Reading a minibinder interface on a lipocalin-family protein

How does a small helical protein grip a site made mostly of loops, where oily and aromatic side chains sit beside charged ones? Covering a nonpolar surface releases water, but covering a polar group costs energy unless it finds a new partner. The target posing this problem is a lipocalin/cytosolic fatty-acid binding domain-containing protein, possibly just one domain of it, and the binder is a 90-residue minibinder.

Target sequence: MKGLAILLLITLSSFSAEKNTPVAKIELKKYAGTWYSLYSIPTIFDKGSRETITRYTLNNEGYYDVLTTYKKPSDETTYSRKSKMFPSEKGQNGELKAQFIWPIKVDYWIIELADDYSYVVVGHPDRKFLFIMSRNQKMAKNVYDEIVARCKAKGYEINKLTSQMH

Starting binder sequence: QTLQEEVDIVAEQAKKLPGDDRADYVLLQFEILLKQANGDEETNAELKKIMKELMKEVLRSYPKGKGMTDEQVDARAQKLVDFMDAFINQ

The predicted pose of the binder on its target:
């Protein structure tokens, strides 16, 4: 028998019952304002952060000036950082670009948005992060549980969700 | 084809793009090259070094980057390479 080394490349793609896609339309002015980040699968920038609040201000150039405030673990000091968020060039849909560190733009997908804009779920095409945000500092448990179930169905690793401890 | 030659191709392609798109294109190509290196630590280290130098050139192509000191550009380029490395492996 030939000594053929068979390299079996097993790519574990997530099988999901729901598609991971941005919402078809958002109203940029209604989305503006203050959002409390209640739960997240964090990025490297916000790992360990708590009490994160993000304020989006729509400017005259048609993008958001972003102010984020947060606390660090075991630290009561409030820190802040500024960033930018750009709407899609193809219209007002849920596929935005966030610029956390100039000049790089990261995909920011609004994957779920309440009809009254009371809560939003922000994800990523590769599911690299997830933010569950609300206009209020608290969210009813049943609402949270349903959001998490839908995110799991979309292939997000919900076991990595952490509370922002508001 | 050497790693530097591959990155030189990336640099030439990036110059053809509108300024706003250059950094994102370079980041995408760096992800591709890191995946092609298949976890080889020596290749990864060399790629990061070469990529930092390319990112410094890209930063200088923006109006904001033209106003930065060499130290500021170097620090920003390093921060971008570190961000990209962490984001890809997340």
């Amino acid at each position: 028998m030939k000594g053929l080394a068979i390299l079996l490349l097993i790519t574990l793609s997530s099988f999901s019952a729901e598609k991971n896609t941005p919402v078809a339309k958002i109203e940029l002015k209604k989305y503006a304002g203050t959002w409390y980040s209640l739960y997240s699968i964090p990025t490297i920038f916000d790992k360990g952060s708590r009490e994160t609040i993000t304020r989006y201000t729509l400017n005259n150039e048609g993008y958001y000036d972003v102010l984020t405030t947060y606390k660090k673990p075991s630290d009561e000091t409030t820190y802040s950082r500024k960033s930018k968020m750009f709407p899609s060039e193809k219209g007002q849909n849920g596929e935005l670009k966030a610029q956390f560190i100039w000049p790089i733009k990261v995909d920011y997908w609004i994957i779920e948005l309440a009809d009254d804009y009371s809560y939003v779920v922000v994800g990523h095409p590769d599911r690299k992060f997830l933010f569950i945000m609300s206009r209020n500092q608290k969210m009813a448990k049943n609402v949270y549980d349903e959001i998490v179930a839908r995110c799991k169905a979309k292939g997000y690793e919900i076991n990595k969700l952490t509370s922002q401890m508001h | 084809q050497t790693l530097q030659e591959e990155v030189d191709i990336v640099a030439e392609q990036a110059k053809k793009l509108p300024g706003d798109d250059r950094a994102d294109y370079v980041l995408l190509q760096f992800e591709i090259l890191l995946k092609q290196a298949n976890g080889d630590e020596e290749t990864n280290a060399e790629l990061k070094k070469i990529m930092k130098e390319l990112m410094k050139e890209v930063l200088r192509s923006y109006p904001k980057g033209k106003g930065m000191t060499d130290e500021q550009v170097d620090a920003r380029a390093q921060k971008l390479v570190d961000f990209m490395d962490a984001f890809i492996n997340q």

Every structure and every verdict on binding here comes from computation, and none from measurement. Each candidate adds one mutation to the incumbent, the best design so far, and is ranked against it. A mutation is carried forward only when its candidate becomes the incumbent.

1. In helix 2, binder Asp24 hydrogen-bonds to the backbone of target Lys105. Is D24W a mutation we would regret ordering? Probably; predicted binding gets worse. Trp24 rests against target Ile104, but the hydrogen bond is gone, and binder Arg76, Phe83 and Phe87 each lose a contact. The bulky ring may shift the binder enough to loosen helix 5.

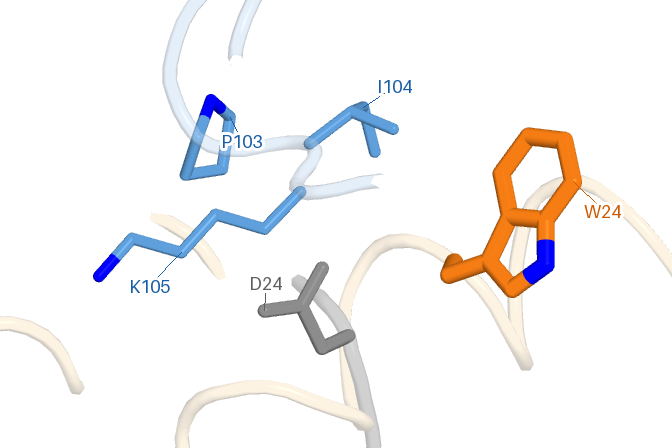
D24W near target Pro103, Ile104 and Lys105, with the old side chain in gray, the new one in orange and target residues in blue. Each close-up shows one of several predicted models, with close polar atoms joined by dashes; the text counts only contacts that most of the models share.

2. Gln90, in the binder's terminal loop, hydrogen-bonds to the backbone of target Pro42 and Lys128. Does Q90D reduce affinity? Yes, predicted affinity decreases. The complex cannot be modelled reliably, so the new contacts are unknown. Aspartate is shorter and its side chain cannot donate a hydrogen bond, which may keep it from bridging the two target loops.

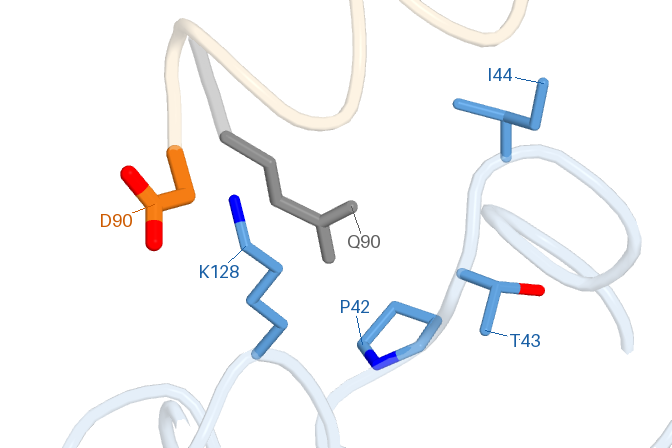
Q90D with target Pro42, Thr43, Ile44 and Lys128.

3. Binder Leu59, in helix 3, lies against target Trp102 and Pro103. What is the expected outcome of L59H? Binding is predicted to be greatly diminished, and no dependable arrangement of the two proteins emerges. Histidine's polar ring is plausibly a poor partner for these largely nonpolar target rings.

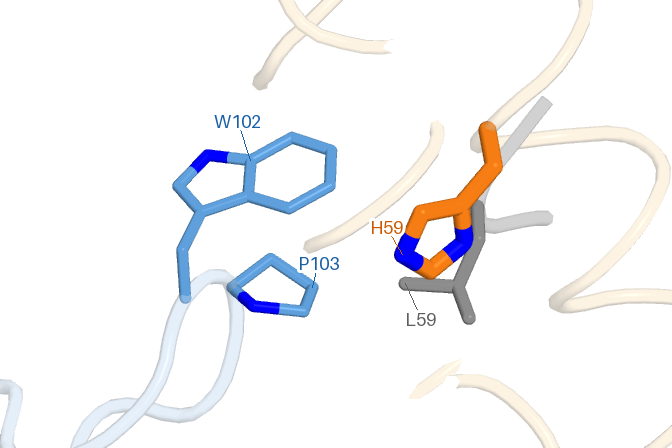
L59H beside target Trp102 and Pro103.

4. In helix 5, binder Phe87 contacts target Val106, His124, Lys128 and Phe129. Would F87R leave binding unaffected? No, predicted binding drops sharply. The binder's placement becomes uncertain. A likely cause is that arginine removes aromatic packing while bringing a positive charge close to target Lys128.

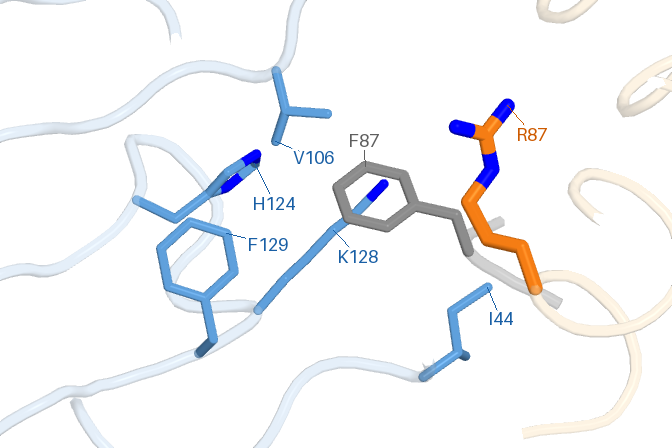
F87R among target Ile44, Val106, His124, Lys128 and Phe129.

5. The starting design is still the incumbent, with its Leu59 against target Trp102 and Pro103. Would we regret ordering L59I? No, it improves predicted binding, and this candidate becomes the incumbent. Ile59 keeps only the Trp102 contact, and binder Asp24 and Arg76 lose their hydrogen bonds to the target backbone. The contacts do not explain the gain, though isoleucine preserves the nonpolar character that histidine lacks.

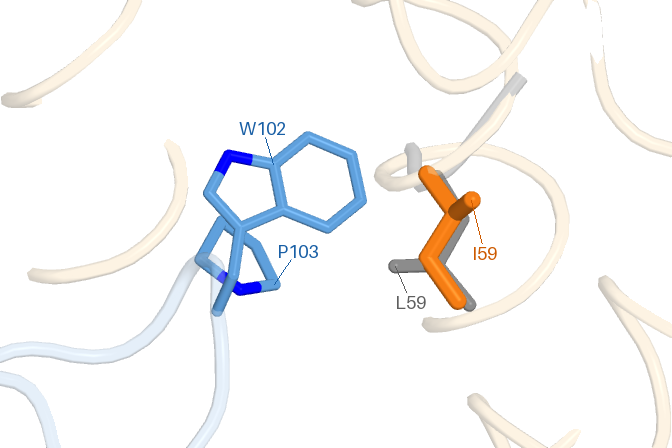
L59I beside target Trp102 and Pro103.

6. Binder Arg76, in helix 5, now only grazes target Ile101 and Trp102. Does R76M reduce affinity? No, predicted affinity holds about steady, and the incumbent stays. Met76 settles against target Ile101, the backbone of binder Ile88 gains a hydrogen bond to target Lys128, and binder Leu27 parts from target Ile104. A positive charge at position 76 appears dispensable.

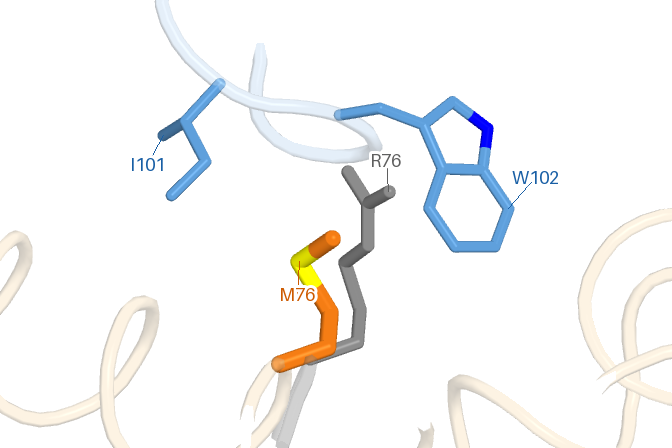
R76M next to target Ile101 and Trp102.

7. Binder Leu80 reaches from helix 5 to target Ile101, Pro103 and Ile104. What should we expect from L80P? Much weaker binding is predicted, with no trustworthy model of the complex. Proline lacks the backbone NH that a helix uses for hydrogen bonding, so it probably distorts the segment that also carries binder Phe83 and Phe87.

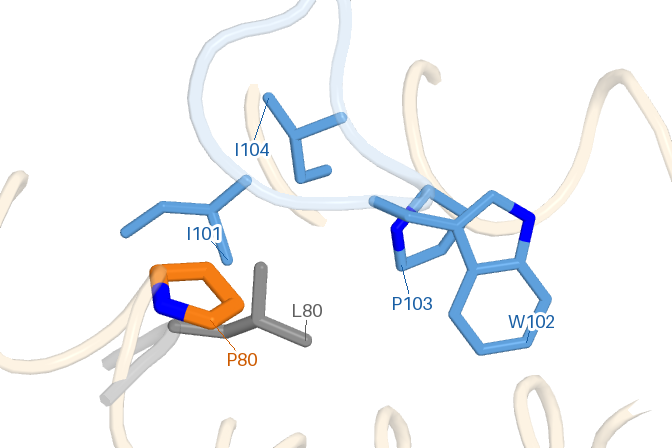
L80P laid onto the earlier design's pose, with target Ile101, Trp102, Pro103 and Ile104.

8. Binder Phe83, in helix 5, nestles among target Phe45, Phe100, Ile101 and Val106. Is it true that F83Y would leave binding unaffected? No, computed binding falls steeply. Tyr83 retains only Phe45 and Ile101 of those partners. Binder Asp24 and Arg76 regain their hydrogen bonds, while binder Lys35 comes near the like charge of target Lys128. The added hydroxyl probably finds neither room nor a polar partner in this oily cluster.

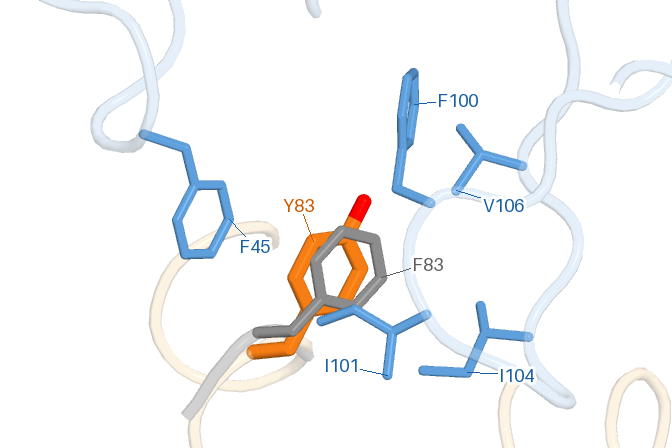
F83Y among target Phe45, Phe100, Ile101, Ile104 and Val106.

9. L80K replaces the binder leucine that covers target Ile101, Pro103 and Ile104. Is it an order we would regret? Probably; predicted binding gets far worse. The model settles on no clear binding position. Lysine is comfortable in helices, so the likelier trouble is the cost of burying its charge against nonpolar side chains.

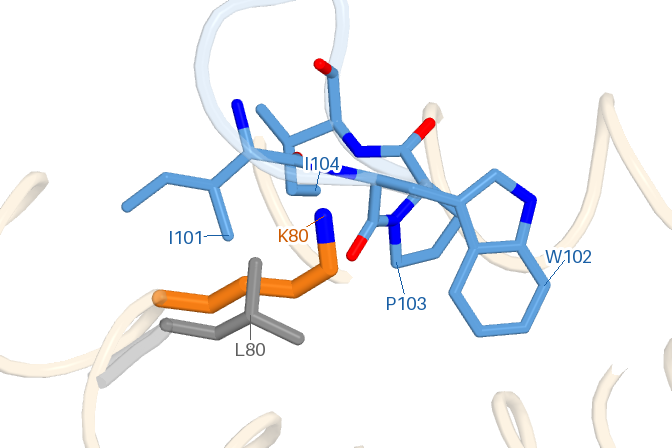
L80K laid onto the earlier design's pose, with target Ile101, Trp102, Pro103 and Ile104.

10. F83N changes the binder ring that meets target Phe45, Phe100, Ile101 and Val106. Does it reduce affinity? Yes, predicted affinity decreases greatly, and the complex is too uncertain for contacts to be read. Small, polar asparagine presumably cannot fill the space. Taken with tyrosine, it suggests that this cluster prefers a large, wholly nonpolar partner.

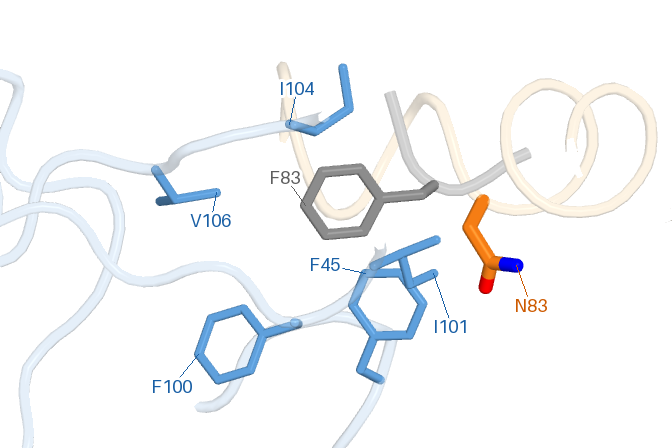
F83N among target Phe45, Phe100, Ile101, Ile104 and Val106.

11. Binder Ile88, late in helix 5, makes only glancing contact with target Lys128. What is the expected outcome of I88Q? Greatly diminished binding, by the prediction. Gln88 has no consistent target partner, and binder Met84 leaves target Ile104, although binder Asp24 recovers its hydrogen bond. These changes hardly explain so large a loss; isoleucine may help hold the binder's own helices in place.

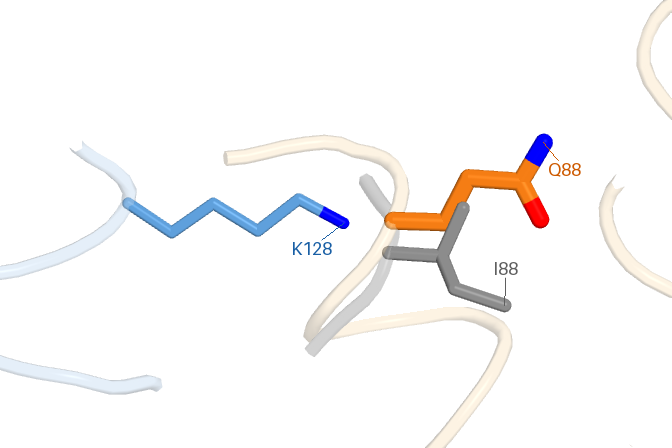
I88Q near target Lys128.

12. Binder Arg76 still just brushes target Ile101 and Trp102. Would R76A leave binding unaffected? No, predicted binding drops. Ala76 makes no lasting contact with the target. Since methionine is tolerated here, a long side chain may provide some cover for the target loop that alanine cannot.

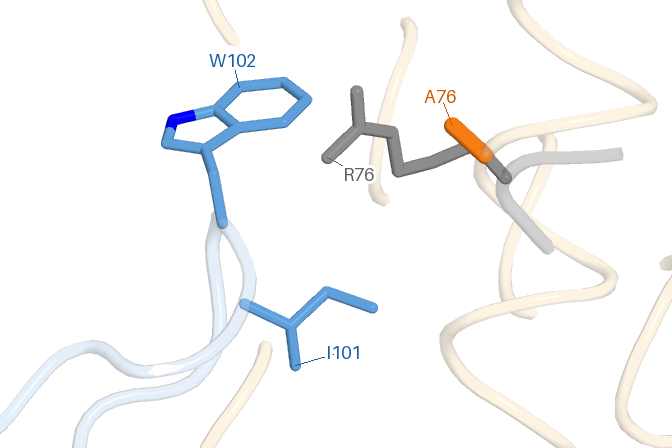
R76A next to target Ile101 and Trp102.

13. Binder Met84, in helix 5, leans on target Ile104. Would we regret ordering M84Y? Probably; modelled binding is much worse. Tyr84 finds no regular contact with the target, though binder Gln90 gains a hydrogen bond to the backbone of target Pro42. A rigid ring may not fit where flexible methionine can bend into place.

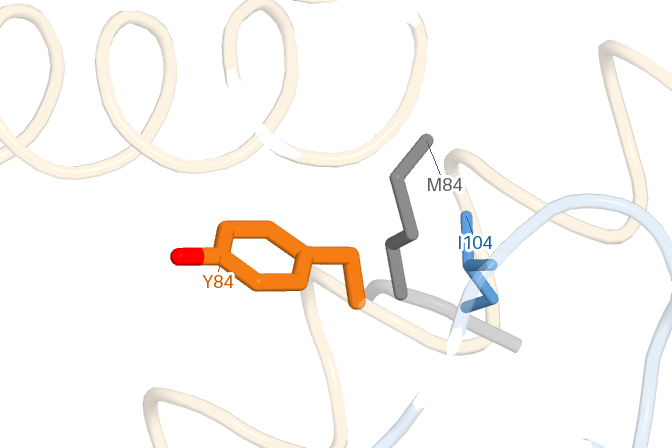
M84Y near target Ile104.

14. L80V alters the binder leucine lying across target Ile101, Pro103 and Ile104. Does it reduce affinity? No, predicted affinity increases, and L80V joins L59I in the incumbent. Val80 touches only Ile104, but binder Ile59 now reaches target Pro103, binder Arg76 meets target Trp102, and binder Lys35 forms a salt bridge with target Asp126. Binder Ala23 loses target Pro103, and binder Glu31 loses its salt bridge to target Lys128. A smaller side chain that is still nonpolar may let the target loop seat differently.

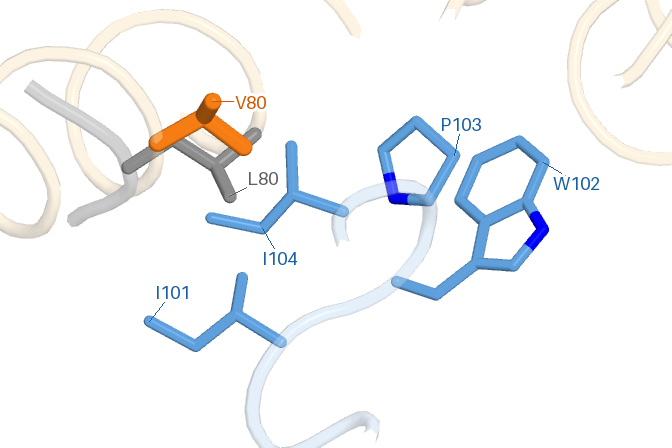
L80V with target Ile101, Trp102, Pro103 and Ile104.

15. Binder Arg76 now rests on target Trp102. What should we expect from R76K? Predicted binding is about unchanged, so arginine stays. Lys76 keeps the Trp102 contact, while gains and losses elsewhere seem to cancel: for example, the salt bridge from binder Glu31 returns as the one from binder Lys35 disappears. Arginine, methionine and lysine all offer a long chain, which appears to be what counts here.

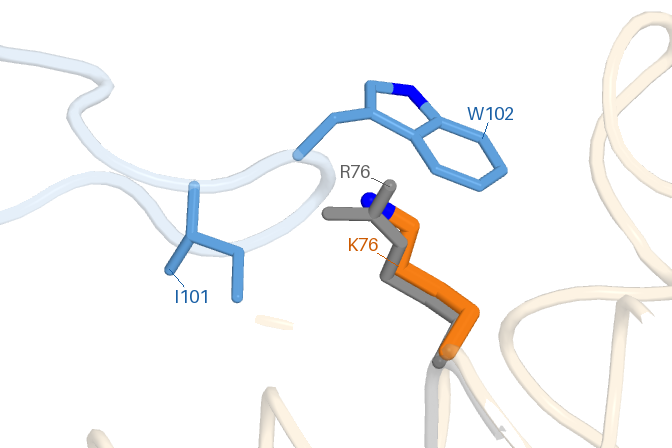
R76K with target Ile101 and Trp102, the old binder laid onto the new pose.

16. In the incumbent, Phe87 touches target Thr43, Phe45, His124, Lys128 and Phe129. Is it true that F87Q would leave binding unaffected? No, predicted binding falls a long way. Gln87 merely skims target Thr43 and Ile44, binder Met84 loses target Ile104, and the salt bridge from binder Lys35 breaks. Neutral glutamine fares badly just as arginine does, which points to the missing aromatic ring as the shared cause.

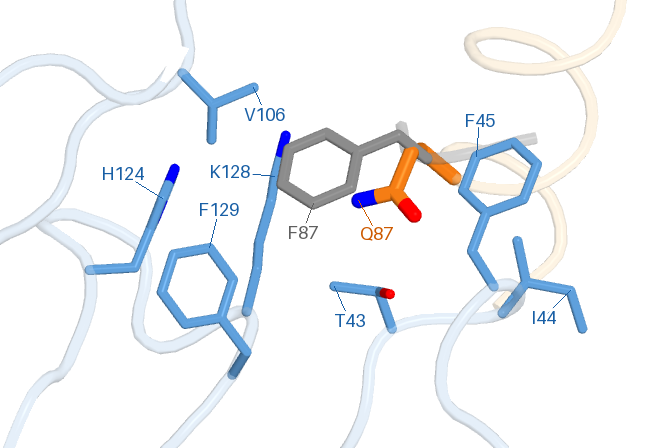
F87Q among target Thr43, Ile44, Phe45, Val106, His124, Lys128 and Phe129.

17. Binder Leu27, in helix 2, sits against target Ile104. Is L27F something we would regret ordering? No, predicted binding improves, and the candidate becomes the incumbent. Phe27 keeps the same partner, binder Ala23 gains target Pro103 and Ile104, and binder Asp24 again hydrogen-bonds to the backbone of target Lys105. Salt bridges from binder Asp20 and Lys35 are lost, as is the contact of binder Phe87 with target Thr43. The broader side chain may seat helix 2 more snugly along the target loop.

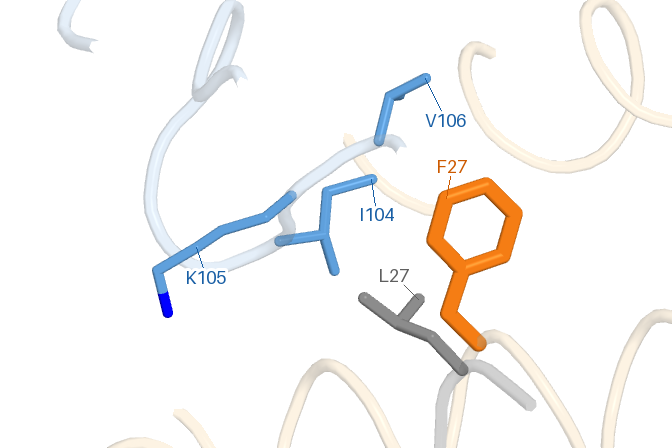
L27F with target Ile104, Lys105 and Val106, the old binder laid onto the new pose.

18. Binder Phe87 now contacts target Phe45, Val106, His124, Lys128 and Phe129. Does F87W reduce affinity? No, computed affinity seems steady, and the incumbent keeps phenylalanine. Trp87 trades target His124 for Thr43, and binder Phe27 gains target Val106, while binder Gln90 loses its hold on target Thr43 and Lys128. A larger aromatic ring apparently does the same job without adding to it.

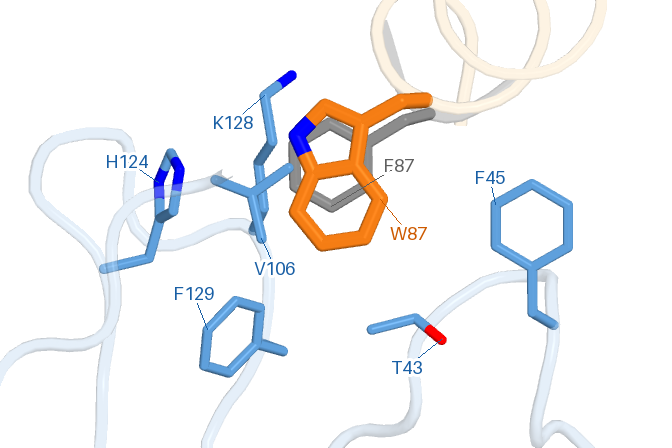
F87W among target Thr43, Phe45, Val106, His124, Lys128 and Phe129.

The best design of the series is candidate 17, which carries L27F, L59I and L80V. Its predicted binding is far better than that of the starting design, and its interface is modelled with confidence.

Final binder sequence: QTLQEEVDIVAEQAKKLPGDDRADYVFLQFEILLKQANGDEETNAELKKIMKELMKEVIRSYPKGKGMTDEQVDARAQKVVDFMDAFINQ

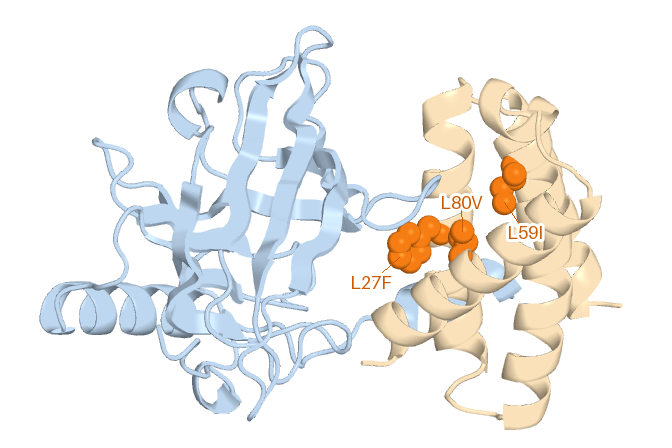
The whole final complex, with the target in pale blue, the binder in pale orange and the side chains changed by L27F, L59I and L80V as orange spheres.

What does this target want from a binder? The predictions favor well-fitted nonpolar side chains, with helix 5 carrying much of the interface. Binder position 83 does best as phenylalanine, facing target Phe45, Phe100, Ile101, Ile104 and Val106. Binder position 87 calls for an aromatic ring, either phenylalanine or tryptophan, beside target Lys128 and Phe129.

Around the target loop from Ile101 to Ile104, the predictions favor a binder with phenylalanine at 27, isoleucine at 59, valine at 80 and methionine at 84. Shape seems to matter more than bulk, since the preferred replacements for leucine are larger at 27, equal in size at 59 and smaller at 80. Binder position 76 accepts a long side chain, charged or not. Binder Asp24 and Gln90, which hydrogen-bond to the target backbone, and Ile88, whose side chain has little direct contact, each outrank the one alternative tried.

The predictions argue against polar or charged replacements at binder positions 59, 80, 83, 87 and 88, even tyrosine's single hydroxyl at 83. They also disfavor proline at 80, alanine at 76, aspartate at 90 and bulky rings at 24 or 84. Salt bridges come and go without tracking predicted binding, so the nonpolar fit deserves attention first.